# Design review: a minibinder for a carboxymuconolactone decarboxylase-like protein

The target was a carboxymuconolactone decarboxylase-like domain-containing protein from Actinomycetes, possibly one domain of it. The site spanned helices and loops bearing aromatic, aliphatic and charged side chains.

Target sequence: MDQHSDDTAPERRARDPETTRRASGRDRAGESPGGDFFSMTVEHLFTEVWSRDGLSGRDRRLLLLGLLVGQGMDDALEVQIDAALRTSELTPGELREIVLFLTHYAGWPRGARLNGQVEDLITRSGRDRGAGR

Starting minibinder, 70 residues: SREEDEELLRKVERELPKLKRMIRELYRRVEKNGGKFSDDDRREYEFLEAAYVIALIMRRALRERIRRQQ

Backbone model:
Amino acid sequence: MDQHSDDTAPERRARDPETTRRASGRDRAGESPGGDFFSMTVEHLFTEVWSRDGLSGRDRRLLLLGLLVGQGMDDALEVQIDAALRTSELTPGELREIVLFLTHYAGWPRGARLNGQVEDLITRSGRDRGAGR
Amino acid sequence: SREEDEELLRKVERELPKLKRMIRELYRRVEKNGGKFSDDDRREYEFLEAAYVIALIMRRALRERIRRQQ
């Protein structure tokens, strides 16, 4: 059960580009993000890069958060942080550690913006759970 | 080529607001279901967020390349 990552073989098939497209359900209905070239590029990267065993999905998210902070991509950061909280991939405590760490490398202005985003999203998450919705 | 890069940039810029809207719609759908991600919703969310971030990265790279091509 825990010898191999049992998720590598059957989940790789479940993560084929066709399966990913069916799971999203929207690409065929009339909107294709970025046309054929863009959609094929995204699907290929999603199934080939993010399914690899060399880094966990969590490790990849951490790397991506660092990249996005360094580039000042606040909209993408909000989506990534919100997703991590809602899927429980990262805890509020871990996000605060990330803010502290990245502020030393990205600089105070970007760190302060990241902190504001993180604390706002943590507060929203607490209201949703505490109120039962 | 320049012309190919400019065309791709236009496509990427046109798709960015659509991707953001799809993410918001999925978020609202999850909220209506008590804030709980189904496995399918989680996969869709991961796909849409990855596509959005890749589009932003592509836009930045294309803008830089077109600038250098002059």

Binding was never measured, and every structure and effect described here came from prediction. Each mutant was compared with the baseline, the best design up to that point. Mutations always refer to the binder.

1. Ala50→Arg changed the second helix of the starting design, which had no reliable placement on the target and so no assignable contacts. It was computed to be strongly favorable and became the baseline. Arg50 lay against target Trp50, despite the nearby positive charge of target Arg61. Its long side chain probably supplied an anchor on the aromatic ring that alanine could not.

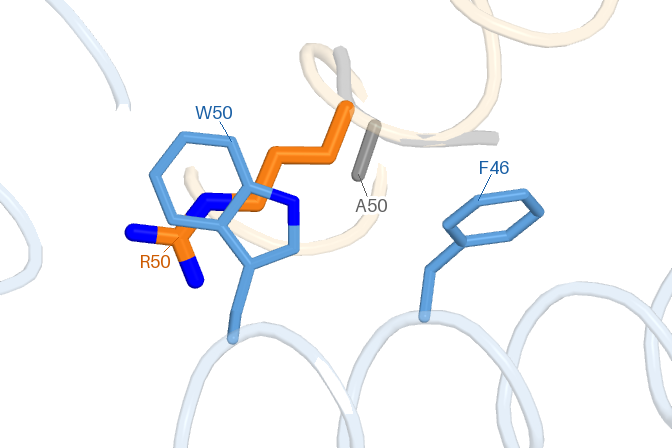
Ala50→Arg beside target Phe46 and Trp50, with the old side chain gray, the new one orange and target residues blue. Here and below, any dashes link polar atoms that lie close in one sampled model; the text goes by what most predictions agree on, which may be fewer bonds.

2. Arg42→Ala + Glu49→Phe + Arg60→Gln replaced arginines hydrogen-bonded to the backbones of target Thr87 and Gln71, respectively, and a glutamate paired with target Arg61 and Gln80. The set was computed to be strongly unfavorable. The binder no longer docked convincingly, perhaps because several polar attachments went at once.

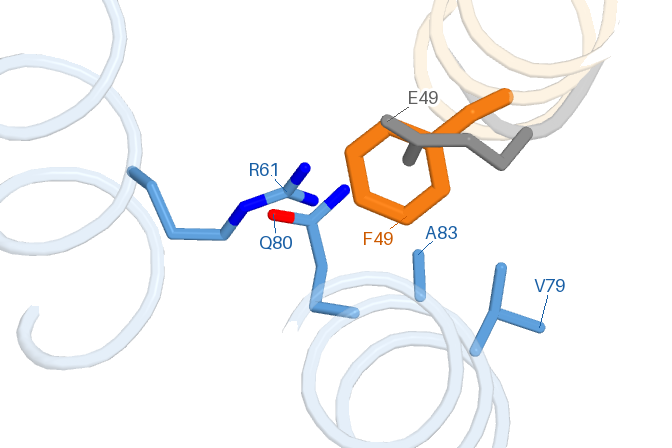
Glu49→Phe, overlaid on the earlier pose, with target Arg61, Val79, Gln80 and Ala83.

3. Glu15→Ala + Glu49→Ile + Ile54→Phe altered a contact with target Phe38, the salt bridge to target Arg61 and a contact with target Phe46. Computed to be favorable, all three were carried forward. The binder shifted: Ala15 stayed on target Phe38, Ile49 met target Val79 and Ala83, and Phe54 met target Thr41 and Leu45. Binder Leu8 and Leu19 also reached target Phe37 and Phe38. Broader nonpolar packing plausibly outweighed the lost salt bridge.

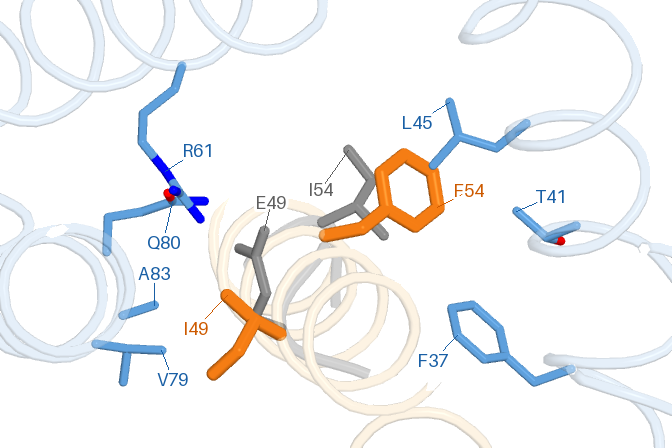
Glu49→Ile and Ile54→Phe with target Thr41, Leu45, Arg61, Val79 and Ala83.

4. Leu56→Lys put a charge where leucine had rested against target Asp75 and Ala76. This was computed to be unfavorable. Lysine formed a salt bridge with target Asp75, which apparently did not repay the loss of leucine's packing.

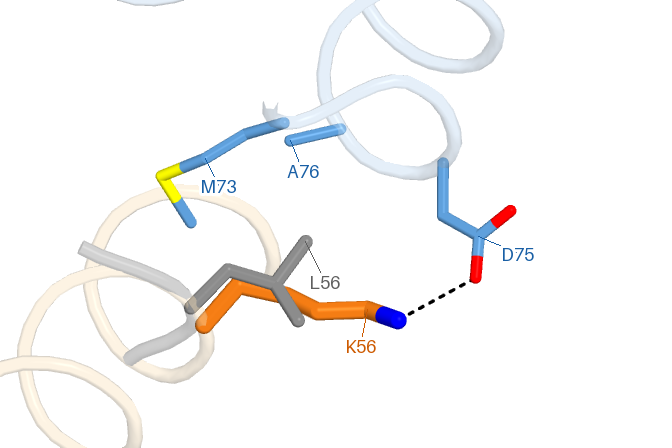
Leu56→Lys with target Met73, Asp75 and Ala76.

5. Phe47→Tyr + Phe54→Tyr + Ile57→Thr introduced hydroxyls at positions that had touched target Val42 and Phe46, Thr41 and Leu45, and Leu68 and Met73, respectively. The computed effect was neutral, and the baseline stood. In a shifted pose, Tyr47 met target Pro33 and Phe46, Tyr54 met target Phe37 and Phe38, and Thr57 kept only target Met73. Gains and losses may have canceled.

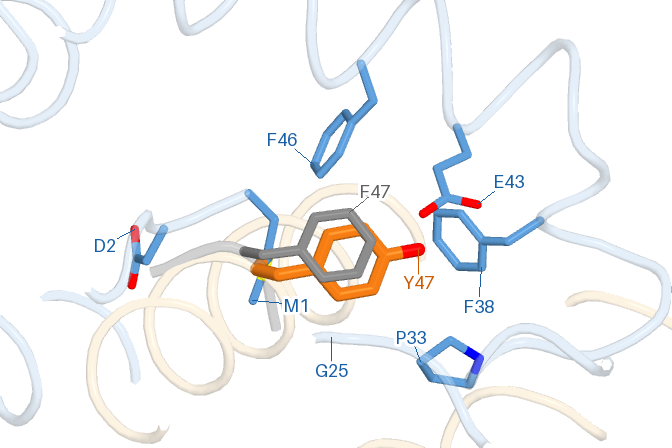
Phe47→Tyr with target Pro33, Phe38, Glu43 and Phe46.

6. Lys18→Asn + Tyr45→Glu + Arg60→Asn replaced a lysine grazing target Gly34, a ring covering target Ala83 and Thr87, and an arginine engaging target Gln71 and Met73. The mutant was computed to be strongly unfavorable. The binder moved, Asn18 had no lasting partner, and Glu45 and Asn60 made only marginal contact. Shortening the latter two side chains probably cost more than a new salt bridge from binder Glu31 to target Arg86 returned.

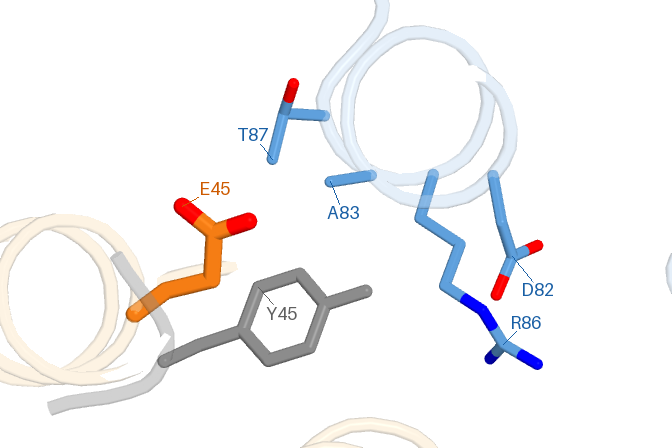
Tyr45→Glu with target Asp82, Ala83, Arg86 and Thr87.

7. Arg43→Gln + Phe54→Met + Arg60→Ile changed an arginine without a stable partner, the ring on target Thr41 and Leu45, and the hydrogen-bond donor to target Gln71. Together they were computed to be strongly unfavorable. No dependable pose remained to inspect, though losing the ring, the donor or both could have been responsible.

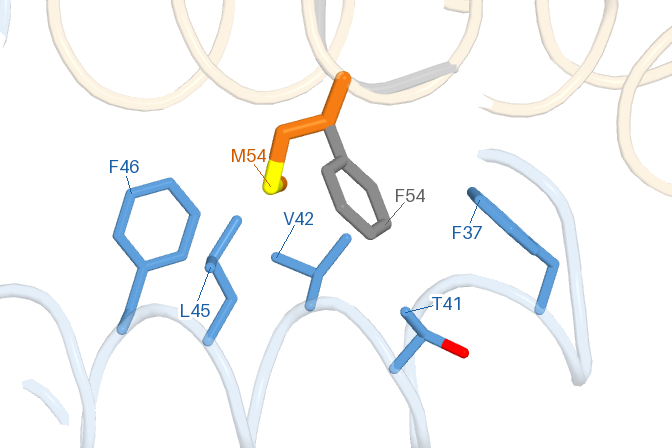
Phe54→Met, overlaid on the earlier pose, with target Phe37, Thr41, Leu45 and Phe46.

8. Tyr27→Leu + Phe47→Tyr + Val53→Thr involved residues lying against target Arg86, Val42 and Phe46, and Val79 and Gln80, respectively. The combination was computed to be favorable and became the baseline. Leu27 stayed on target Arg86, Tyr47 met target Pro33 and Phe46, and Thr53 hydrogen-bonded to target Gln80. Threonine may have satisfied that amide while keeping valine's shape, but its contribution was not isolated.

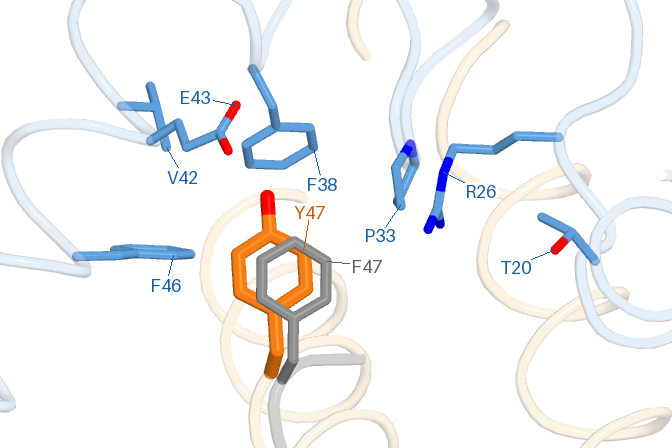
Phe47→Tyr with target Pro33, Val42, Glu43 and Phe46.

9. Tyr45→Asn + Tyr52→Val + Ala55→Leu replaced a ring spanning target Ala83, Arg86 and Thr87, another on target Val79, and an alanine against target Phe38. The result was computed to be strongly unfavorable. In the altered pose, Val52 still reached target Val79, but Asn45 hardly engaged and Leu55 had no persistent contact. Lost aromatic surface or added bulk at position 55 may have displaced the helix.

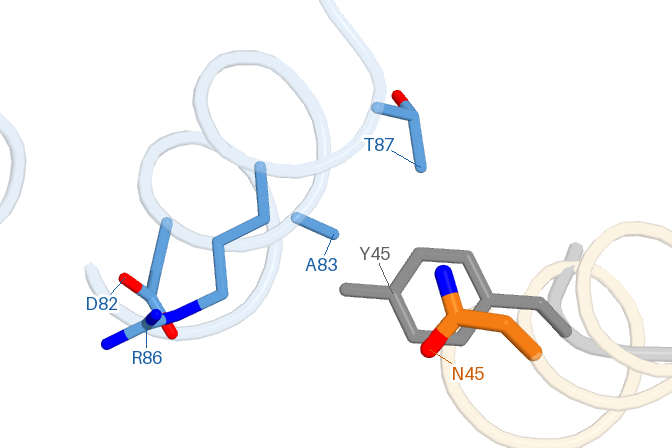
Tyr45→Asn with target Asp82, Ala83, Arg86 and Thr87.

10. Tyr45→Asn + Ile57→Tyr removed the same ring and enlarged the residue on target Leu68 and Met73. This pair was also computed to be strongly unfavorable. Tyr57 contacted target Leu67, Gln71 and Met73, hydrogen-bonding to the glutamine, while Asn45 again only brushed the surface. Losing Tyr45 was the recurring suspect, although binder Arg50 also approached the like-charged target Arg61.

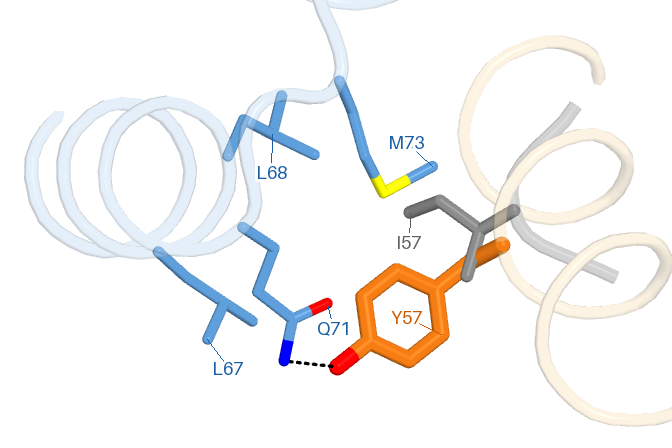
Ile57→Tyr with target Leu67, Leu68, Gln71 and Met73.

11. Leu27→Tyr + Arg42→Asn + Ile57→Lys changed the residues on target Arg86, on Thr87, and on Leu68 and Met73. The computed effect was strongly unfavorable. Tyr27 and Lys57 gained hydrogen bonds to target Asp82 and Gln71, whereas Asn42 scarcely reached target Thr87. That weakened contact, or a charge placed on a nonpolar patch, was a plausible cause.

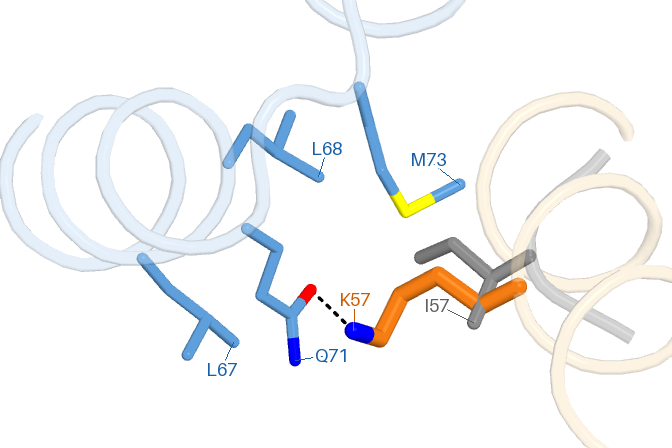
Ile57→Lys with target Leu67, Leu68, Gln71 and Met73.

12. Leu19→Met + Glu31→Ala + Arg42→His replaced a leucine on target Pro33, Gly34 and Phe38, a glutamate skimming target Arg86, and the arginine bonded to target Thr87. The mutant was computed to be neutral and was not retained. Met19 kept only target Phe38, and Ala31 had no regular partner. His42 leaned on target Thr87 without the hydrogen bond, suggesting that packing there could suffice.

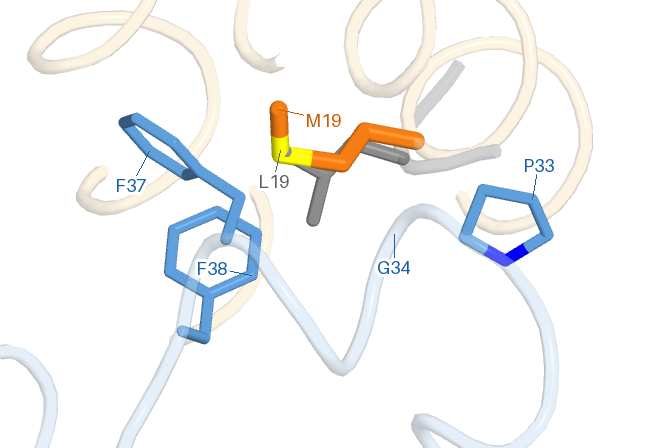
Leu19→Met with target Pro33, Gly34, Phe37 and Phe38.

13. Ala51→Met + Phe54→Tyr changed an alanine on target Phe38 and Phe46 and a ring that by then lay among target Phe37, Phe38, Val42 and Phe46. The pair was computed to be favorable and was adopted. Met51 additionally reached target Pro33, and Tyr54 kept the aromatic partners. In the first helix, binder Lys11 met target Asp36 and Phe37, while binder Arg14 formed a salt bridge with that aspartate. Methionine probably filled space among the rings, though the two mutations were not separated.

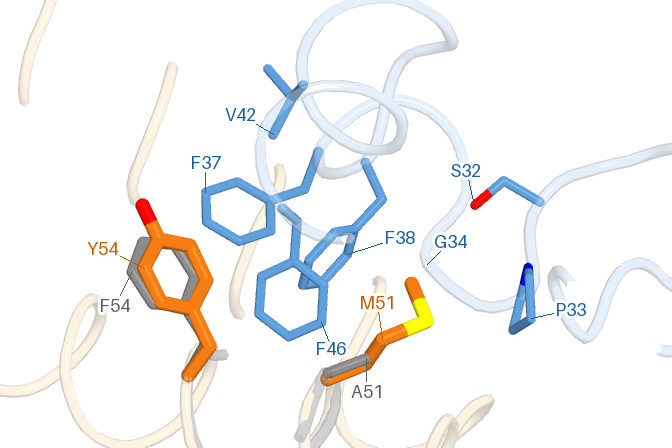
Ala51→Met and Phe54→Tyr with target Pro33, Phe37, Phe38 and Phe46.

14. Arg14→Lys shortened the partner of target Asp36 while preserving its charge. The change was computed to be neutral, so arginine stayed. Lys14 made no sustained contact, which implied that this salt bridge contributed little.

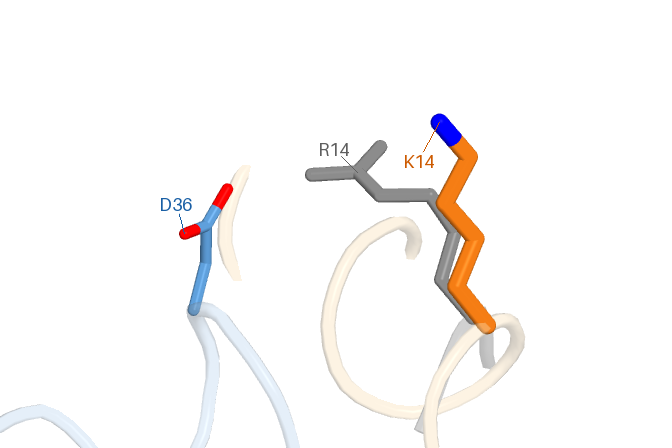
Arg14→Lys with target Asp36.

15. Glu46→Arg + Ala55→Leu reversed a charge paired with target Arg61 and close to target Glu89, and enlarged an alanine grazing target Phe37. It was computed to be strongly unfavorable. Arg46 paired with target Glu89 and Leu55 met target Phe37, but the binder shifted and its Lys11 and Arg14 lost their contacts. Either mutation could have been responsible; both mutants containing Leu55 moved, hinting at limited room there.

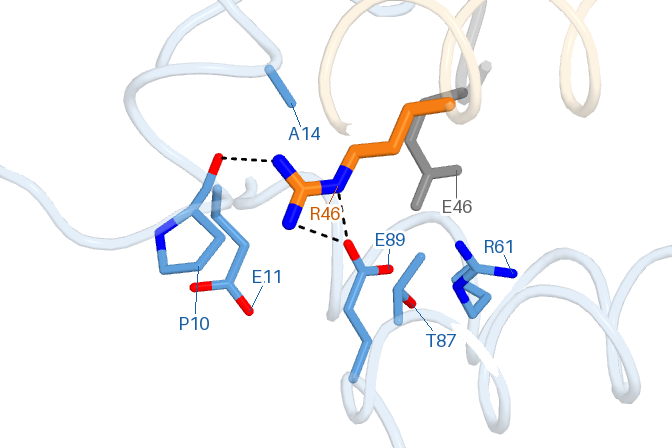
Glu46→Arg with target Arg61, Thr87 and Glu89.

16. Glu44→Asp + Tyr47→Met + Leu56→Glu changed an unengaged glutamate, a tyrosine touching target Gly25 and Phe46 and hydrogen-bonded to target Glu43, and the leucine on target Asp75 and Ala76. Computed to be unfavorable, the mutant was dropped. Neither Asp44 nor Met47 held a contact, and Glu56 sat near the negative target Asp75. Lost ring packing and charge repulsion were both likely costs.

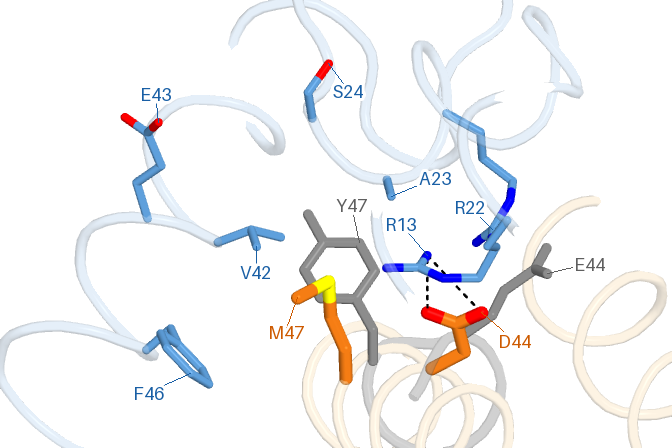
Tyr47→Met and Glu44→Asp with target Arg22, Val42, Glu43 and Phe46.

The best design was mutant 13, which included the mutations carried forward from mutants 1, 3 and 8. It was computed to be far more favorable than the start, with a confidently predicted interface.

Final sequence: SREEDEELLRKVERALPKLKRMIRELLRRVEKNGGKFSDDDRREYEYLIRMYTYALIMRRALRERIRRQQ

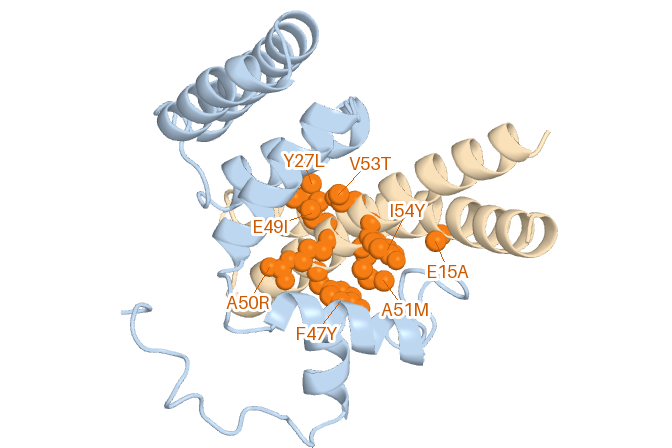
The final complex, with the target pale blue, the binder pale orange and side chains that differ from the start as orange spheres.

The predictions favored an interface carried mainly by the binder's second helix. Arg50 against target Trp50 was the only gain traced to a single mutation. Around it, the preferred design placed aromatics at 47 and 54 and methionine at 51 against the patch formed by target Pro33, Phe37, Phe38 and Phe46. It had aliphatic side chains at 49, 56 and 57, facing target Val79, Ala76 and Leu68, and a tyrosine at 45 over target Ala83 and Thr87. Polar links joined binder Glu46 to target Arg61, Thr53 to target Gln80, and Arg42 and Arg60 to the target backbone, although histidine appeared tolerable at 42.

The predictions disfavored charge at binder position 56. On the weaker evidence of combined mutations, they also disfavored small residues at 42, loss of the rings at 45 or 47, arginine at 46, leucine at 55, tyrosine or lysine at 57, and replacement of Arg60. A new salt bridge or hydrogen bond generally did not compensate for lost packing.